# Mutating a minibinder against a Streptomyces nuclear transport factor 2 family protein

The target was a nuclear transport factor 2 family protein from Streptomyces.

Target sequence: MIAQKCPQDAGPTTGQGDHGLGMLKPFAALLAPLLSEGFVHHRPDSTSSTKAEWLAALQAALVPLADMQVEVHHLLADGDHVVLHSRRRLPDGGPEIVVVNIWRIDGGLVAECWEIIEPVAQAAANLVWWEATEG

Starting binder: SEEDEVISLLREVRDGGDGRPSPSRRRKIVAYIEKLIILASNPDQREVLEELIRNPEFKEVREELRED

Predicted structure:
Amino acid sequence: MIAQKCPQDAGPTTGQGDHGLGMLKPFAALLAPLLSEGFVHHRPDSTSSTKAEWLAALQAALVPLADMQVEVHHLLADGDHVVLHSRRRLPDGGPEIVVVNIWRIDGGLVAECWEIIEPVAQAAANLVWWEATEG
Amino acid sequence: SEEDEVISLLREVRDGGDGRPSPSRRRKIVAYIEKLIILASNPDQREVLEELIRNPEFKEVREELRED
Repeated sequence: MIAQKCPQDAGPTTGQGDHGLGMLKPFAALLAPLLSEGFVHHRPDSTSSTKAEWLAALQAALVPLADMQVEVHHLLADGDHVVLHSRRRLPDGGPEIVVVNIWRIDGGLVAECWEIIEPVAQAAANLVWWEATEG
Repeated sequence: SEEDEVISLLREVRDGGDGRPSPSRRRKIVAYIEKLIILASNPDQREVLEELIRNPEFKEVREELRED
């Protein structure tokens, strides 16, 4: 009886494949000091991300969100909270969303963020909320 | 320039410091975060982010914020 051995023997070199994306590490380094160590991001689906998870998700999102266009409608502060209301669009007829971010600032650091996203293509369907369903 | 705008925003974030940040400073913290995300997401503007990282004035202001 002979066990089969996989022909897995050469590891690739790991340091050379992404020179054009070298700023991903600097991006996290620029943003992280503004976030508290207990930072929490509340995602649109009501799950949440830690500081490390959120920074990793932003880093991963840089490719699919390439050339994102942002129009800020409102940037408002009340107490410890800041509301950023924006419209975001990917180029060439790509997806468009309306976003509300609510940020909580504590001691000069960002402690928490909630995000609400409405895809523009789905917005009309949401009007059913205002419709009477029983007559 | 884009670089000058980012450094200006960062200075405003730094300079608000009497303890509890003002509403204006809190808005600028968020604006700065958003600007960084936009620069990082746009290939044509990523060069600006790389220049910022190497800029001595930007490094000085960033390090001051990190120590707080």

Every structure and outcome here was computed, and nothing was measured in a lab.

## Round 1: R26->A and E50->R

We began with two binder mutations. R26, in helix 2, hydrogen-bonded to the backbone of target G79 and lay against D80 and I105, while E50, in helix 3, grazed target M23.

Predicted affinity rose, and this became the current lead. A26 kept only the I105 contact, and R50 skimmed the surface. Elsewhere, binder I29, L36 and S41 picked up target I105, F27 and M68, respectively. The helix may have settled more closely, though this round alone could credit neither mutation.

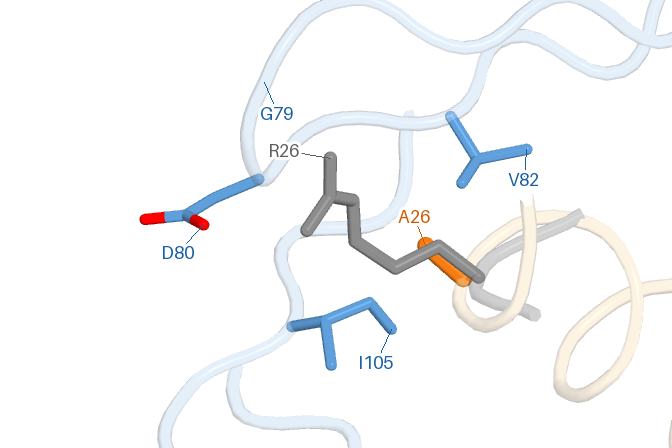
R26->A near target G79, D80 and I105, with the old side chain gray, the new one orange and target residues blue. Here and below, any dashes link polar atoms that lie close in one sampled model; the discussion ignores those that don't recur across predictions.

## Round 2: Y32->W and N42->G

On the binder, Y32 in helix 2 rested on target L34, and loop residue N42 brushed target D67.

The pair came out far behind in the prediction. W32 still met L34, but binder L36 and S41 lost their recently gained contacts. Either the larger ring or a floppier loop could have unsettled the helix.

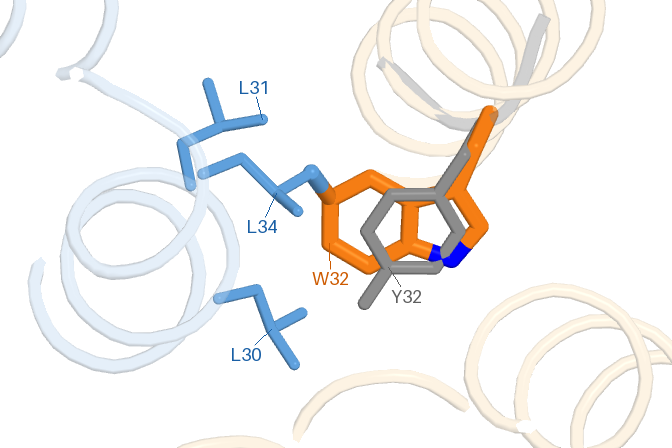
Y32->W beside target L30, L31 and L34.

## Round 3: L36->I

Binder L36, in helix 2, sat among target F27, L30 and L31.

With isoleucine, predicted affinity hardly moved, so leucine stayed. I36 had the same neighbors, and binder Y32 gained a hydrogen bond to the backbone of target L30. This greasy patch apparently accepted either isomer.

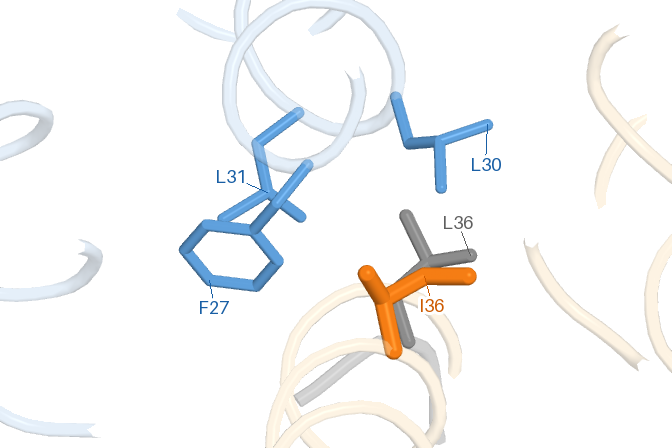
L36->I among target F27, L30 and L31.

## Round 4: L49->F

From helix 3, binder L49 reached target F27 and L30.

The phenylalanine version was expected to be a weaker binder. The ring kept both partners, but binder L36 lost target F27 and binder S41 lost target M68, suggesting that its bulk disturbed neighboring helix 2.

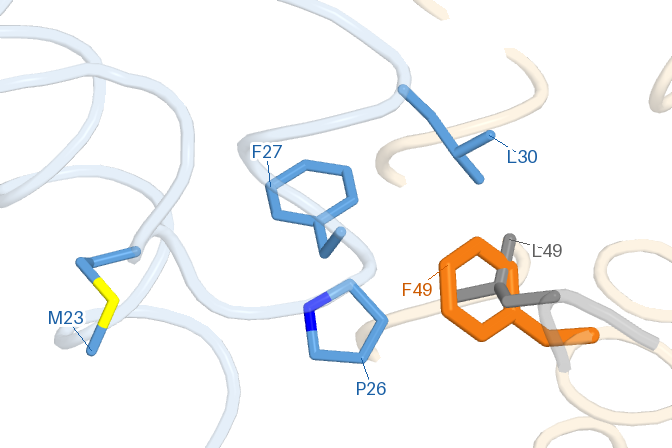
L49->F near target P26, F27 and L30.

## Round 5: A26->L and R27->Y

Early in helix 2, binder A26 touched target I105, and binder R27 lay along target L75, L76 and A77.

Predicted affinity fell sharply. L26 added target D80 and V82, Y27 kept arginine's partners, and binder R46 lost target M23. Crowding a nonpolar group against charged D80 may have been costly, though the tyrosine could also have been responsible.

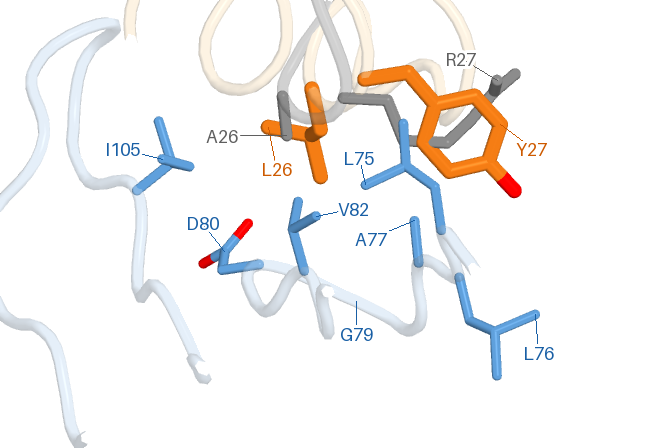
A26->L and R27->Y near target L75, A77, D80 and I105.

## Round 6: L65->Y

The binder's L65, in helix 4, made only glancing contact with target P33 and L34.

Tyrosine came out level in the prediction and was not kept. It met target K25 and P26 instead, contacts that seemingly offered no net benefit.

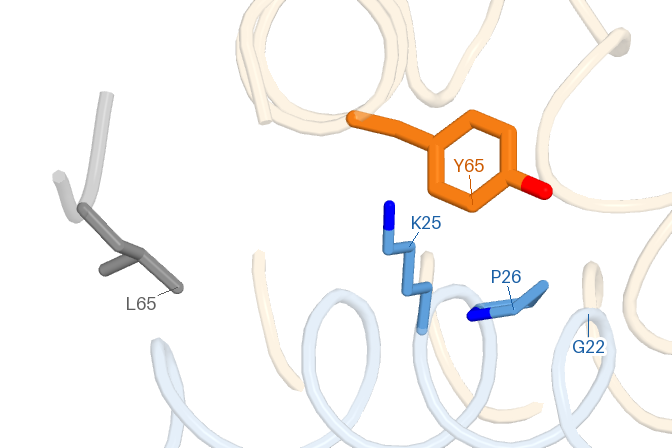
L65->Y near target K25 and P26, with the old binder overlaid on the new pose.

## Round 7: S41->F

At the end of helix 2, binder S41 touched target M68 and shared a backbone-to-backbone hydrogen bond with target D67.

Phenylalanine was expected to make a stronger binder, and it joined the current lead. F41 preserved both interactions and added target A61, L62 and L65, although binder L36 lost target F27. The ring probably covered a hydrophobic patch that serine was too small and polar to use.

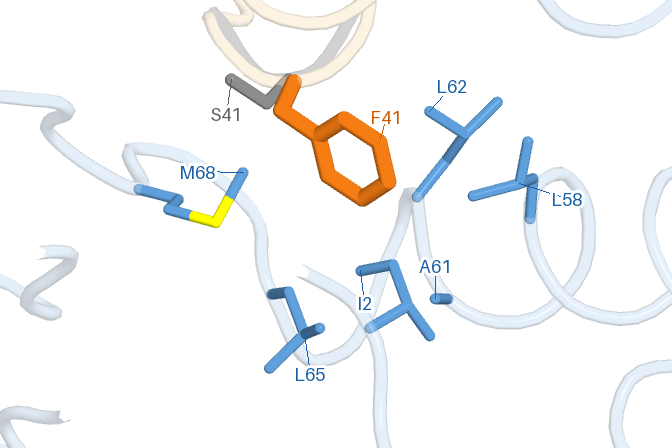
S41->F among target A61, L62, L65 and M68.

## Round 8: I38->E and A40->R

In binder helix 2, I38 leaned on target V70, and A40 on target F27.

Predicted affinity dropped. Both contacts survived and R40 reached target L62, but binder R46 lost its hydrogen bond to that residue's backbone, and binder P23 and P43 each lost contact with a target alanine. Either new charge may have suited these nonpolar surroundings poorly.

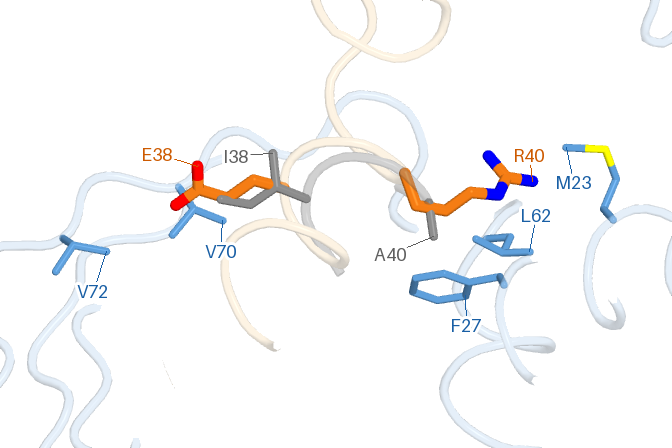
I38->E and A40->R near target F27, L62 and V70.

## Round 9: I37->L

Binder I37, also in helix 2, pressed against target F27.

Leucine left predicted affinity about the same, and isoleucine remained. L37 additionally reached target L58, but the two similar side chains presumably filled the space equally well.

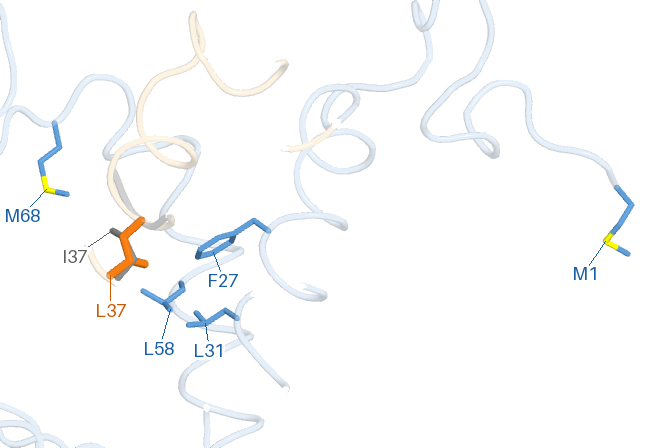
I37->L beside target F27 and L58.

## Round 10: I29->L

Further up helix 2, binder I29 contacted target I105 and G108.

This mutation came out ahead in the prediction and was carried forward. L29 kept I105 and let go of G108, so the contacts did not explain the gain. Leucine's greater preference for helices was one possibility.

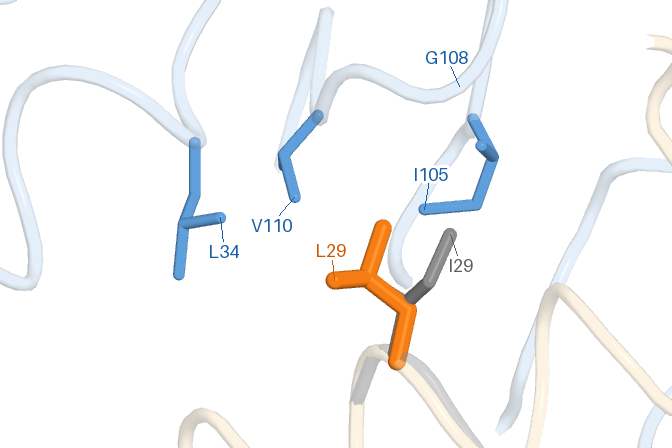
I29->L near target I105, G108 and V110.

## Round 11: I53->A

In helix 3, binder I53 lay across target P26 and L30.

The alanine variant was expected to be a much weaker binder. A53 still touched both, and binder L29 gained target V110, but a lone methyl group likely buried far less hydrophobic surface.

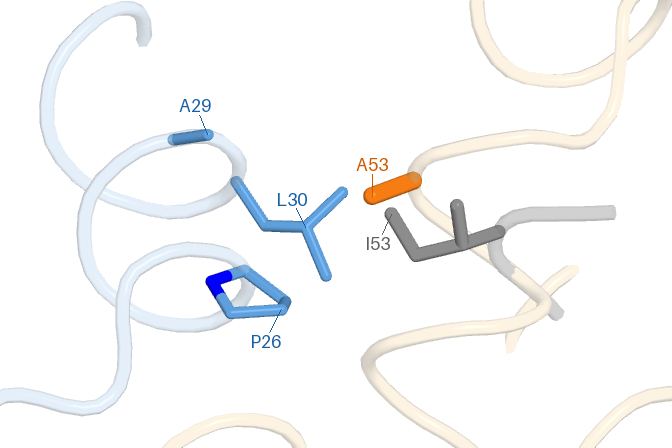
I53->A facing target P26, A29 and L30.

## Round 12: R25->Y and R62->L

Binder R25, in helix 2, had no consistent target partner, while R62, in helix 4, rested against target L30.

Together the mutations lowered predicted affinity. Y25 met target G108 and hydrogen-bonded to its backbone, while the new leucine contacted target P33 instead of L30. Leaving L30 may have hurt, but this round could not separate the two effects.

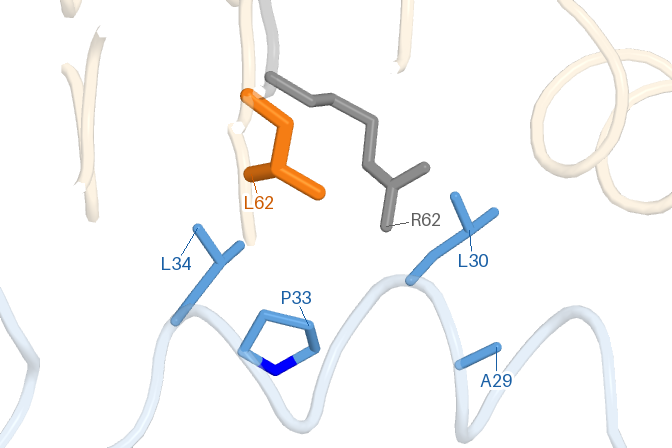
R62->L near target L30 and P33.

## Round 13: R62->Y

Here binder R62, the neighbor of target L30, changed alone.

The design fell behind the current lead in the prediction. Yet Y62 retained target L30, added P33 and hydrogen-bonded to the backbone of A29. Lost contact could not explain this, so perhaps arginine's charge or flexibility mattered.

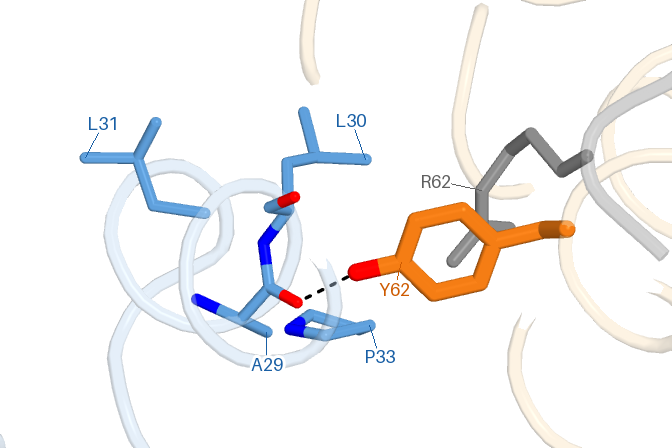
R62->Y beside target A29, L30 and P33.

## Round 14: R50->E

Binder R50, which just grazed target P26, went back to its original glutamate.

Predicted affinity held steady, and arginine stayed. E50 settled against P26, while binder P43 lost target D67. Tolerance of either charge suggested that R26->A had supplied the gain in round 1.

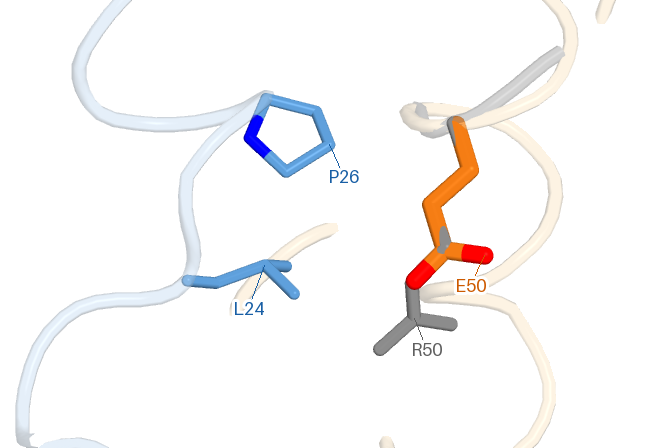
R50->E near target L24 and P26.

## Round 15: V30->I

Binder V30, in helix 2, nestled among L75, V82 and W103 on the target's strands.

The prediction was essentially a tie, leaving valine in place. I30 also reached target I105, so there seemed to be room for another methyl group but little reward.

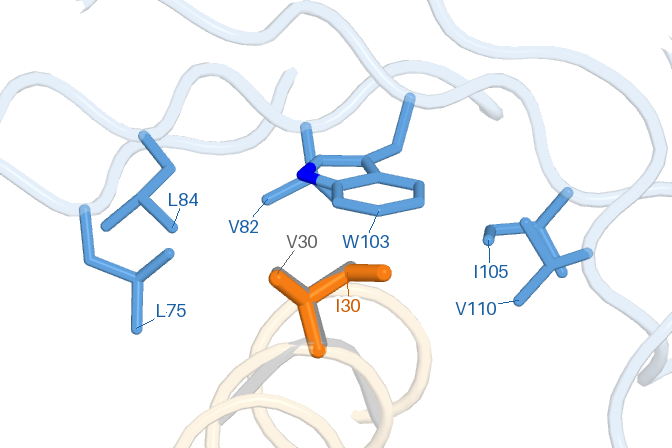
V30->I among target L75, V82, W103 and I105.

## Round 16: P23->A

At the start of helix 2, binder P23 touched target A77.

Alanine made no real difference to predicted affinity and was not adopted. It kept the same contact, which apparently did not require proline's ring.

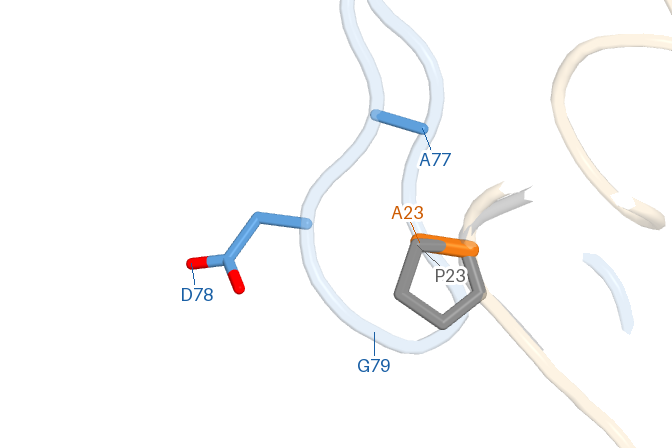
P23->A beside target A77, D78 and G79.

## Round 17: L36->Q and F41->Y

In helix 2, binder L36 contacted target L30, while binder F41 covered target A61, L62, L65 and M68.

Predicted affinity fell steeply, and the binder shifted on the target. Q36 only brushed its hydrophobic neighbors, whereas Y41 kept the ring's contacts and added a hydrogen bond to the backbone of target L58. Further away, binder A26 lost target I105 and binder V30 lost target L75. Both mutations put polar groups into greasy sites, and either could have caused the loss.

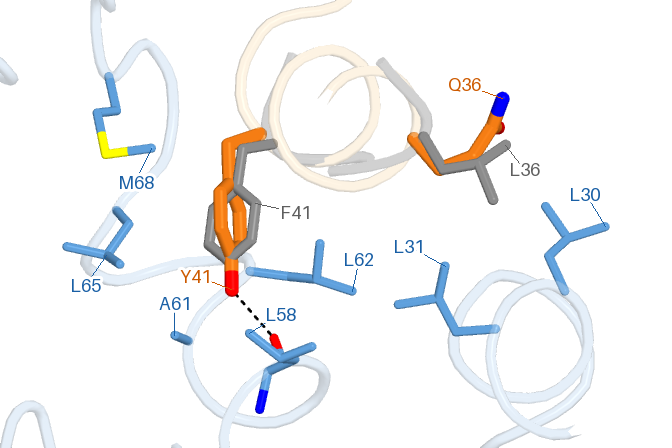
L36->Q and F41->Y near target L30, L58, L62 and M68.

## Round 18: E34->F and R62->Y

Binder E34, in helix 2, touched target L84 and formed a salt bridge with target R88. Binder R62 lay against target L30.

This pair was expected to be a weaker binder. F34 traded the salt bridge for packing against target V70, V72 and R88, keeping L84. Y62 met target P33 and hydrogen-bonded to the backbone of L30. Since R62->Y had already lost ground alone, the salt bridge's value remained uncertain.

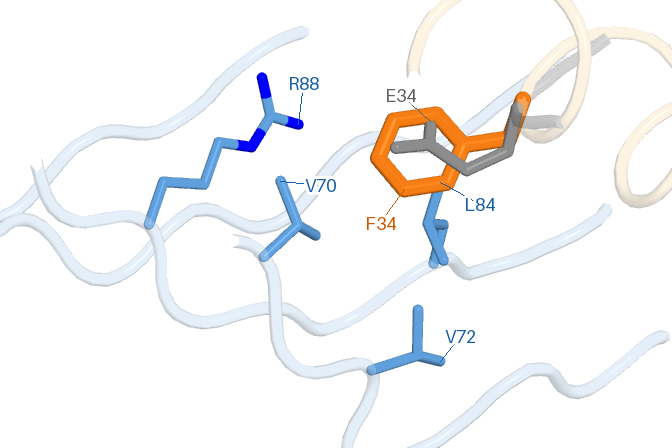
E34->F among target V70, V72, L84 and R88.

## Round 19: R62->L

Binder R62, still against target L30, became leucine without the accompanying mutation of round 12.

It came out behind in the prediction. Leucine again exchanged target L30 for P33, and binder L29 gained target L109 and V110. This mutation could therefore account for round 12, and it strengthened the inference that arginine's charge or flexible reach was useful.

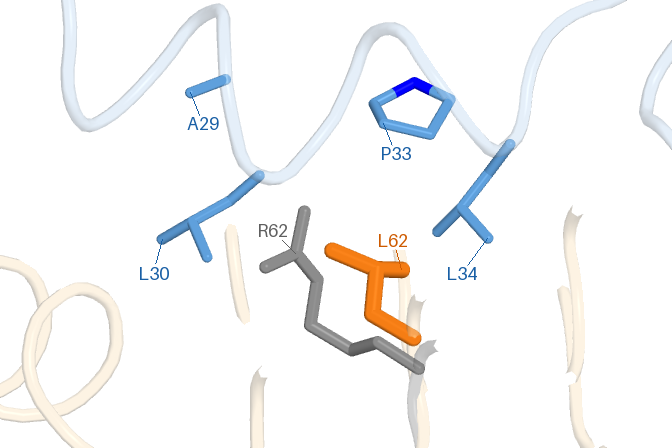
R62->L beside target A29, L30, P33 and L34.

## The design with R26->A, I29->L, S41->F and E50->R

The best design was the lead from round 10. It was expected to be a far stronger binder than the start, and its interface was predicted with confidence.

Final binder: SEEDEVISLLREVRDGGDGRPSPSRARKLVAYIEKLIILAFNPDQREVLRELIRNPEFKEVREELRED

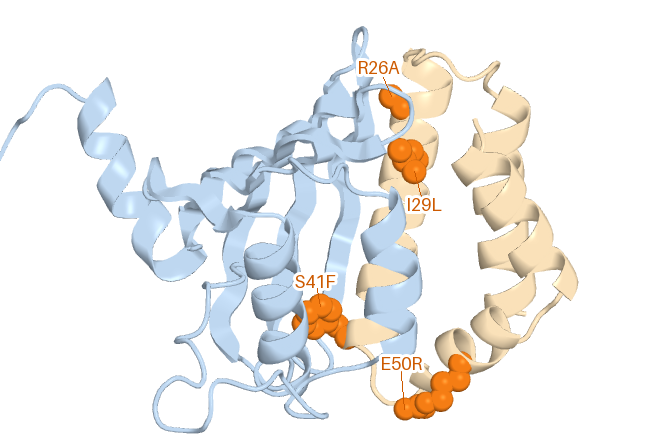
The final complex, with the target pale blue, the binder pale orange and the side chains from R26->A, I29->L, S41->F and E50->R as orange spheres.

The predictions favored a largely hydrophobic face on binder helix 2. At one end, they preferred leucine at 29 and probably a small residue at 26, both beside target I105. At the other, they preferred phenylalanine at 41, against target A61, L62, L65 and M68. Between these, binder positions 30, 36 and 37 accepted similar aliphatic side chains, and E34 paired with target R88, although it was never tested alone.

Around target L30, the predictions favored a substantial hydrophobic residue at binder position 53 and arginine at 62. Binder positions 23, 50 and 65 tolerated the alternatives tried.

The changes to avoid were phenylalanine at 49, alanine at 53, and leucine or tyrosine at 62. Paired mutations also warned, less specifically, against charges at 38 and 40, polar groups at 36 and 41, A26->L with R27->Y, and Y32->W with N42->G. Extra contacts alone often failed to raise predicted affinity.